# A nanobody against a Cryptosporidium steroid dehydrogenase

The nanobody covers a helix face, a neighbouring strand and the loop between them on the putative steroid dehydrogenase kik-i from Cryptosporidium. Every structure and binding outcome here is computed rather than measured.

Target: MNYLSMAINKLFLLLNRPEKKLTSFGSWAIITGASDGIGKAMAKELFKEDLNLILIGRNREKLQNVVNELLSLKKPDSNQEIRYYLMDFTDPTCYSNFCGYLNSIDDVGILINNVGISYPYAQYFEETSLDLINELIEVNVRSVLMMTRIVYSYMKKRDRGAILCIGSGSSQLQTDPLYSAYAATKSVAESLCRSLRAECESENITIQCHTPLLVTTKLSKAKRETLFTISTKR

Starting binder: ELQLVESGGGLVQAGGSLTVSCAASGFTFSNVQMHWSRQAPGKERELVATILADGSAFYADTVKGRFTISRDNAKNTLYLQMNSLKPEDTAMYYCARATGGVRAKPYWGQGTQVTVSG

Backbone model:
């Protein structure tokens, strides 16, 4: 967890420039894929920044465990609120339901697009089932586009907000043999962020994509090295 | 206008049970995250239990399995049922409302004293 915490801190330093605090974007942050991994780690760091949190995932018990961990970090004199929202990104009705939920929440200022799935094991492209490809598209691609589109409209009405998309280290290494469909779906976030940032240069909305870079020799074994965050500004 | 009034504290023997309550007014109670915290003499205030807006309850490890937080939205009242009390549970118990404000302290009541002898 310490290398994830270091990478997350670097991500938040890029968002929390010296003249701004994360709460200047709004009082609430939404994290997709918040039940474990990087999403959970980011929820913990955002909580330390005095933000209220909406944790999005499909597993109620895992989300409740994250809430328990966050509350163990909460100081008694803190005013922070926590909510979780069950959302299955493979369910076609999830986005219309989310629009209704989002409209009921005042002052959402931060969206973390982190949800995603990977292969169960390394496989050649011709071995990857069409069902798995469809699922990768629904969870890794559609979620980023739809969540960004919905929340961006919300933020434009407020003239304030920040959207952070979490990429994959494999997309930065240019190739990832045996994970080709996965790597393709994870590059969507970087492409979206580049284009949308250019569109909103004159607006008070910050859009970034951050991709952890891993030491490759450690990725093939049980041990992991410290994750590094690289800005994708271009 | 916002008021939180704790009551129900008292002296109880170790192993005993006690329920404290918090009457809330001045806000819409049913949609608000609420907490119980406690402060023993010479110690820092600590979070004891939390109930979220949707009714989900969470507990500090030191009280898990022994304490139950609940709310009655019709009466605008928060409860803490304390079972299997230990001398270490002796403290002033405070109810609090989370407001989500940056650096603002939650609203606290005056507290109710729970003393566990034995």
């Amino acid at each position: 967890m310490n290398y994830l915490s270091m990478a997350i801190n670097k991500l938040f330093l890029l968002l929390n420039r010296p003249e701004k605090k994360l709460t200047s974007f709004g009082s609430w942050a939404i994290i997709t894929g918040a039940s474990d991994g990087i999403g959970k780690a980011m929820a913990k760091e955002l909580f330390k920044e005095d933000l209220n949190l909406i944790l999005i995932g499909r597993n109620r018990e895992k989300l409740q465990n994250v809430v328990n961990e966050l509350l163990s970090l909460k100081k008694p004199d803190s005013n922070q609120e926590i909510r979780y929202y069950l959302m299955d990104f493979t369910d076609p009705t999830c986005y219309s339901n989310f629009c209704g939920y989002l409209n009921s929440i005042d002052d959402v200022g931060i969206l973390i697009n982190n949800v995603g799935i990977s292969y169960p094991y390394a496989q050649y492209f011709e071995e990857t089932s069409l069902d798995l490809i469809n699922e990768l598209i629904e969870v890794n691609v559609r979620s980023v586009l739809m969540m960004t589109r919905i929340v961006y409209s919300y933020m434009k009405k407020r003239d304030r907000g920040a959207i952070l998309c979490i990429g994959s280290g494999s997309s930065q290494l240019q190739t990832d043999p045996l994970y080709s469909a996965y790597a393709a779906t994870k590059s969507v976030a970087e492409s979206l962020c580049r284009s949308l940032r250019a569109e909103c240069e004159s607006e008070n909305i910050t859009i970034q994509c951050h991709t952890p870079l891993l030491v490759t020799t450690k990725l093939s074994k049980a041990k992991r090295e410290t994750l590094f965050t690289i800005s994708t500004k271009r | 206008e916002l008021q939180l009034v704790e009551s129900g504290g008292g002296l109880v023997q170790a192993g005993g049970s006690l329920t404290v309550s918090c009457a809330a007014s001045g806000f819409t109670f049913s949609n608000v995250q609420m907490h119980w915290s406690r402060q023993a003499p010479g110690k820092e205030r600590e979070l004891v239990a939390t109930i979220l807006a949707d009714g989900s309850a969470f507990y500090a490890d030191t009280v898990k399995g022994r304490f139950t937080i609940s709310r009655d939205n019709a009466k605008n009242t928060l409860y803490l049922q304390m079972n299997s009390l230990k001398p270490e549970d002796t403290a002033m118990y405070y109810c609090a409302r989370a407001t989500g404000g940056v650096r603002a302290k939650p609203y606290w009541g005056q507290g109710t004293q729970v003393t566990v002898s034995g």

Numbering runs sequentially along each chain, without an antibody scheme. Each mutant is compared with the working design, the best so far, which stays unchanged unless swaps are carried forward.

## Mutant 1

Q: What does swapping alanine 98 to asparagine do to the complex's predicted strength?

A: It weakens it greatly. In CDR3, Ala98 only grazes target Asn79, Gln80 and Glu81. With asparagine, no reliable binding arrangement emerges, perhaps because room is limited.

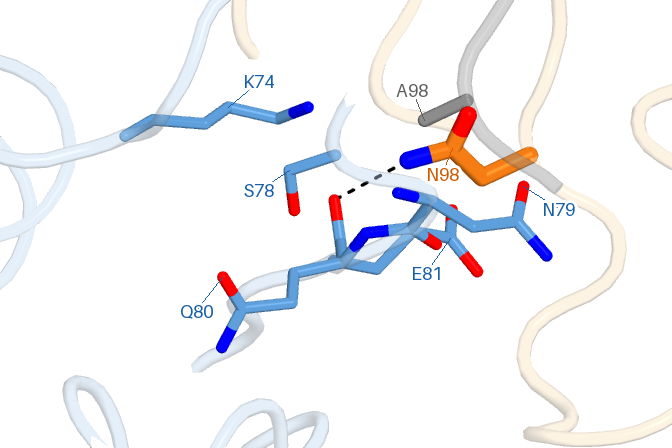
Alanine 98 (gray) to asparagine (orange), with target Lys74 and Ser78 through Glu81 in blue. These views use one predicted model apiece and draw its polar contacts as dashes; the text goes by what most predictions agree on, which may be fewer bonds.

## Mutant 2

Q: Are alanine 98 to serine and lysine 105 to leucine together predicted to enhance, reduce or preserve affinity?

A: To reduce it sharply. Both CDR3 positions lightly touch the target loop, Lys105 at target Asp77 and Asn79. The mutant cannot be placed confidently, and neither swap can be blamed alone.

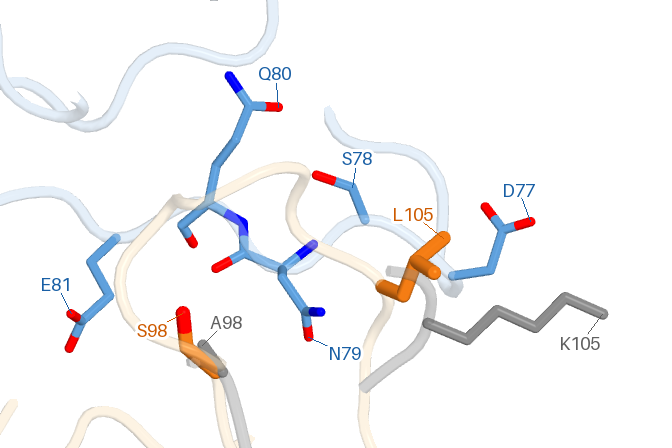
Alanine 98 to serine and lysine 105 to leucine, overlaid on the earlier pose beside target Asp77 through Glu81.

## Mutant 3

Q: Is glycine 101 to asparagine deleterious to modelled binding?

A: Yes, severely. Gly101 in CDR3 just brushes target Asn79, and the mutant has no dependable placement. That faint contact does not explain the loss.

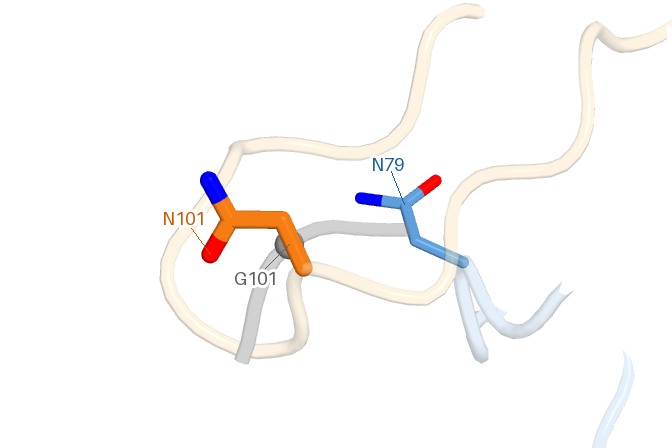
Glycine 101 to asparagine, overlaid on the earlier pose beside target Asn79.

## Mutant 4

Q: My colleague expects leucine 52 to tyrosine to weaken binding. Does the prediction agree?

A: Yes, by a wide margin. Leu52 in CDR2 skims target Val67, Ile82 and Tyr84. Tyrosine leaves the complex uncertain, possibly because its rigid ring fits poorly.

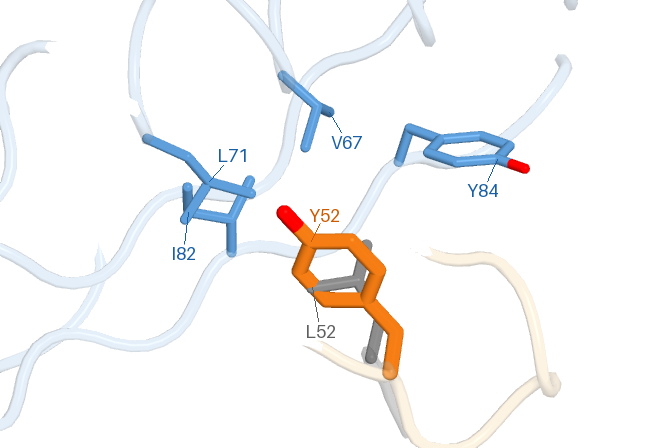
Leucine 52 to tyrosine, overlaid on the earlier pose beside target Val67, Leu71, Ile82 and Tyr84.

## Mutant 5

Q: Should I expect proline 106 to methionine to boost binding?

A: No, expect a steep decline. Pro106 in CDR3 rests against target Asp77, Ser78 and Asn79. Flexible methionine yields no convincing fit, suggesting that proline's compact ring shapes this contact.

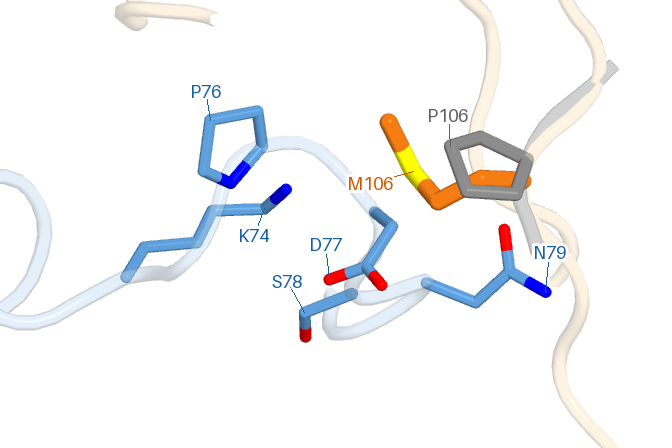
Proline 106 to methionine, overlaid on the earlier pose beside target Lys74 and Pro76 through Asn79.

## Mutant 6

Q: What does valine 102 to tyrosine do to the complex's computed strength?

A: It weakens it. Val102 in CDR3 sits against target Thr23, whereas the mutant's position is uncertain. The aromatic ring may be too bulky here.

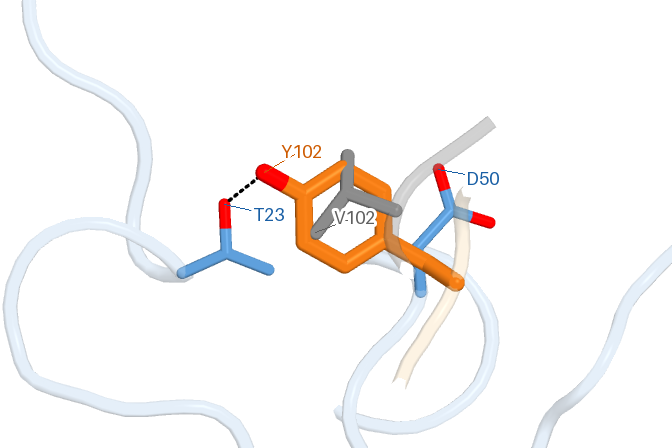
Valine 102 to tyrosine, with target Thr23 and Asp50.

## Mutant 7

Q: How would you categorise the predicted effect of leucine 52 to tryptophan on affinity?

A: Strongly affinity-reducing. Leucine's light contact with target Val67, Ile82 and Tyr84 gives way to an unresolved complex. Together with the tyrosine result, this suggests little room for aromatics at this CDR2 position.

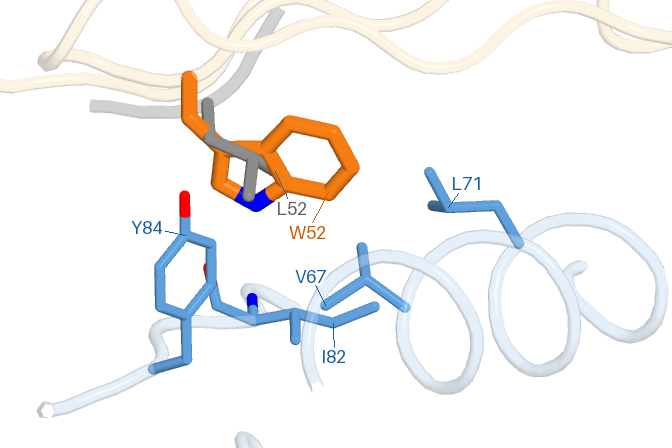
Leucine 52 to tryptophan, overlaid on the earlier pose beside target Val67, Leu71, Ile82 and Tyr84.

## Mutant 8

Q: Is glycine 101 to asparagine with alanine 104 to glycine deleterious to predicted binding?

A: No, it is advantageous, and both CDR3 swaps are carried forward. Asn101 gains a backbone hydrogen bond to target Asn79, while binder position 104 loses its own and keeps only a faint touch. Asn101 alone fares badly, so Gly104 may supply the flexibility to accommodate it. Gly104 alone is untested.

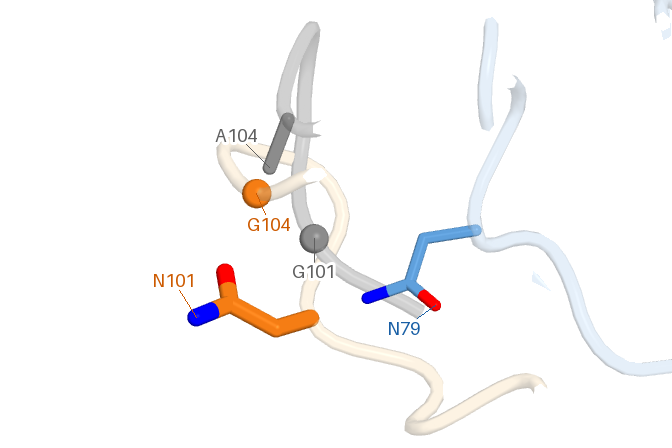
Glycine 101 to asparagine and alanine 104 to glycine, with target Asn79.

## Mutant 9

Q: Does threonine 50 to tyrosine with phenylalanine 58 to glutamine lower predicted affinity, as my colleague thinks?

A: Yes, greatly. In CDR2, Thr50 meets target Leu71, and Phe58 lies across target Gln64, Val67, Asn68 and Leu71. No trustworthy complex emerges. Either crowding or lost nonpolar contact along this helix could be responsible.

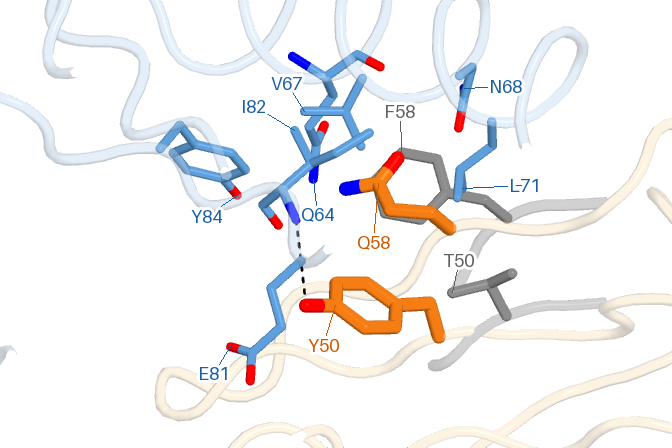
Threonine 50 to tyrosine and phenylalanine 58 to glutamine, with target residues including Gln64, Val67, Asn68 and Leu71.

## Mutant 10

Q: Should I expect threonine 50 to phenylalanine with phenylalanine 58 to glutamate to boost binding?

A: No, expect a large drop. The binder no longer settles reliably on the target helix. Glutamate would bring charge near the target's nonpolar Val67 and Leu71, and the new ring may crowd them, but these effects are not separated.

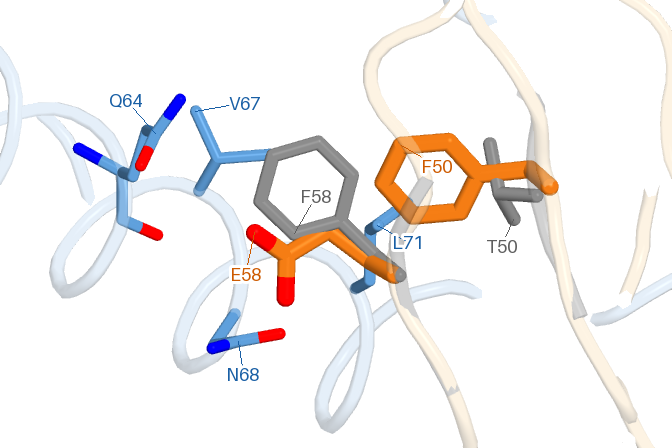
Threonine 50 to phenylalanine and phenylalanine 58 to glutamate, overlaid on the earlier pose beside target Gln64, Val67, Asn68 and Leu71.

## Mutant 11

Q: What does valine 102 to proline do to the complex's predicted strength?

A: It strengthens it, and the swap joins the working design. This CDR3 position shifts its packing from target Thr23 and Ser27 to Ser27 and Asp50. Proline restricts the backbone and may hold the loop in a suitable shape.

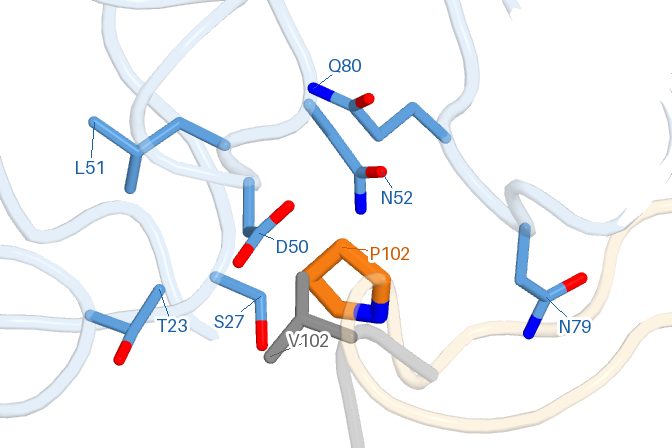
Valine 102 to proline, with target residues including Thr23, Ser27 and Asp50.

## Mutant 12

Q: Is glutamine 33 to aspartate with proline 106 to alanine affinity-enhancing, affinity-reducing or neutral?

A: Strongly affinity-reducing, by prediction. Gln33 in CDR1 hydrogen-bonds to the backbone of target Gln80 and Ile82 and leans on Glu81, while binder Pro106 hugs the target loop. The mutant lacks a credible placement. Aspartate may be too short, or alanine may cover too little.

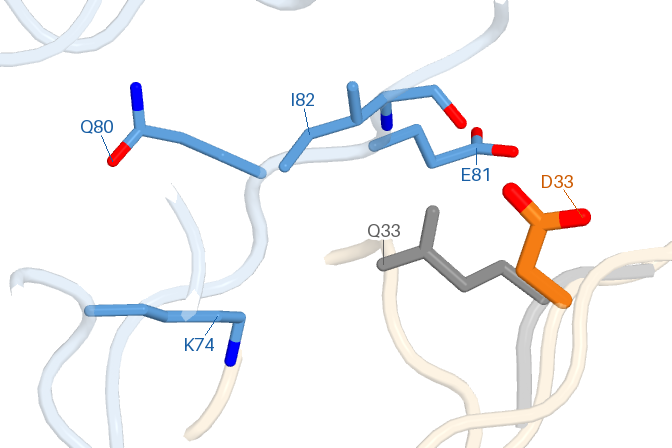
Glutamine 33 to aspartate, overlaid on the earlier pose beside target Lys74, Gln80, Glu81 and Ile82.

## Mutant 13

Q: Is alanine 53 to aspartate with phenylalanine 58 to valine deleterious to computed binding?

A: Yes, very. In CDR2, Ala53 contacts target Arg83, and Phe58 covers the target helix. Aspartate could attract arginine, yet no reliable complex appears. Losing the broad ring is a plausible cause, though not an isolated one.

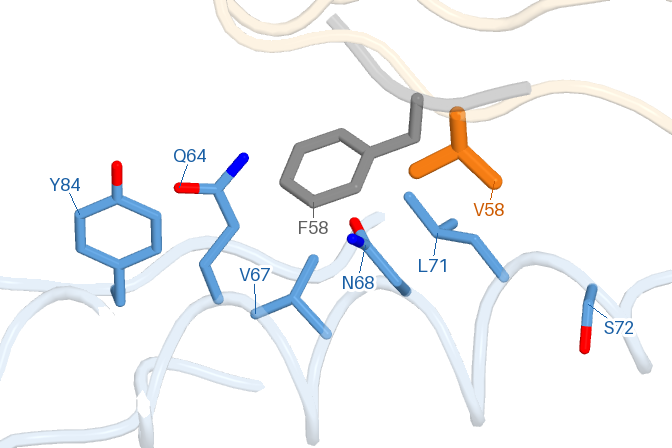
Phenylalanine 58 to valine, with target residues including Gln64, Val67, Asn68 and Leu71.

## Mutant 14

Q: My colleague expects poorer binding from threonine 50 to isoleucine with asparagine 101 to threonine. Do you?

A: Yes, predicted binding is far poorer. Ile50 in CDR2 still meets target Leu71, and Thr101 in CDR3 keeps the backbone hydrogen bond to target Asn79. Binder His35 loses its contact with target Lys74, but the contacts hardly explain so large a fall.

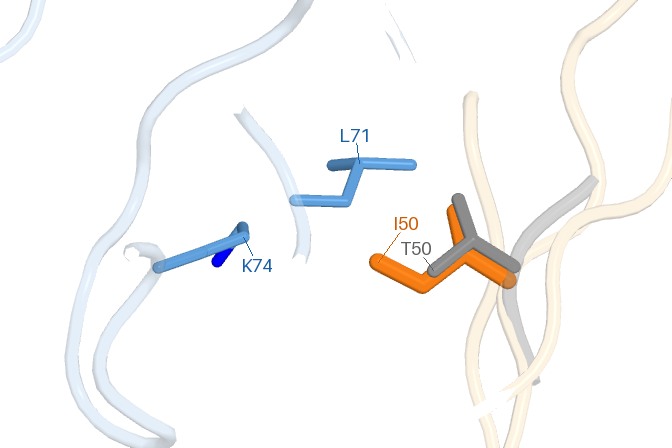
Threonine 50 to isoleucine, with target Leu71 and Lys74.

## Mutant 15

Q: Should I expect threonine 99 to glycine to boost binding?

A: No, expect little change, and the swap is not kept. Thr99 in CDR3 hydrogen-bonds to target Asn79. Glycine does so through its backbone, which may make the side chain dispensable, and binder Pro102 gains contact with target Leu51.

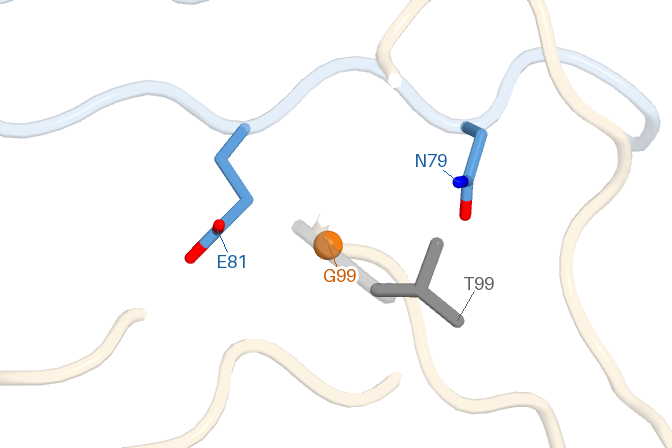
Threonine 99 to glycine, with target Asn79 and Glu81.

## What this target wants

The best design is mutant 11, carrying glycine 101 to asparagine, valine 102 to proline and alanine 104 to glycine. Its predicted binding is far better than the starting binder's, with moderate confidence in the interface.

Final binder: ELQLVESGGGLVQAGGSLTVSCAASGFTFSNVQMHWSRQAPGKERELVATILADGSAFYADTVKGRFTISRDNAKNTLYLQMNSLKPEDTAMYYCARATGNPRGKPYWGQGTQVTVSG

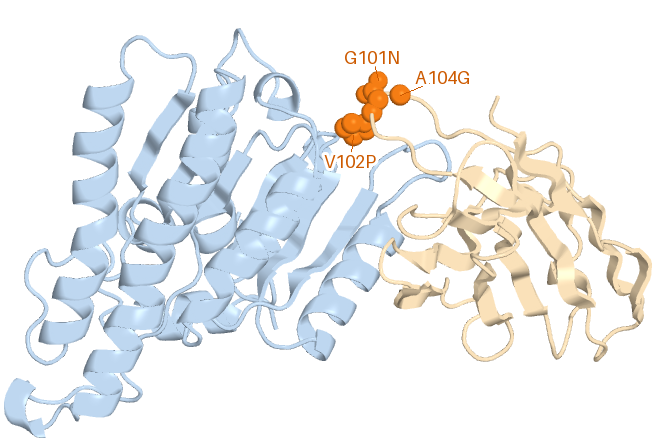
The final complex, with the target pale blue, the binder pale orange and side chains differing from the start as orange spheres.

Along the target helix, the predictions favor the binder's aromatic Phe58 and small Thr50, although neither is swapped alone. At the strand, they favor long, polar Gln33 reaching the target backbone, aliphatic Leu52 against target Tyr84, and binder Asp54 and Ser56 hydrogen-bonding to that tyrosine.

At the target loop, the models place binder His35 against target Lys74, and framework Arg45 and Trp108 against target Pro76. In CDR3, they favor compact prolines at 102 and 106, hydrogen bonds from positions 99 and 101 to target Asn79, and Asn101 paired with Gly104. They disfavor aromatics at binder positions 52 and 102, asparagine at 98, methionine at 106, and every tested combination that removes Gln33 or Phe58.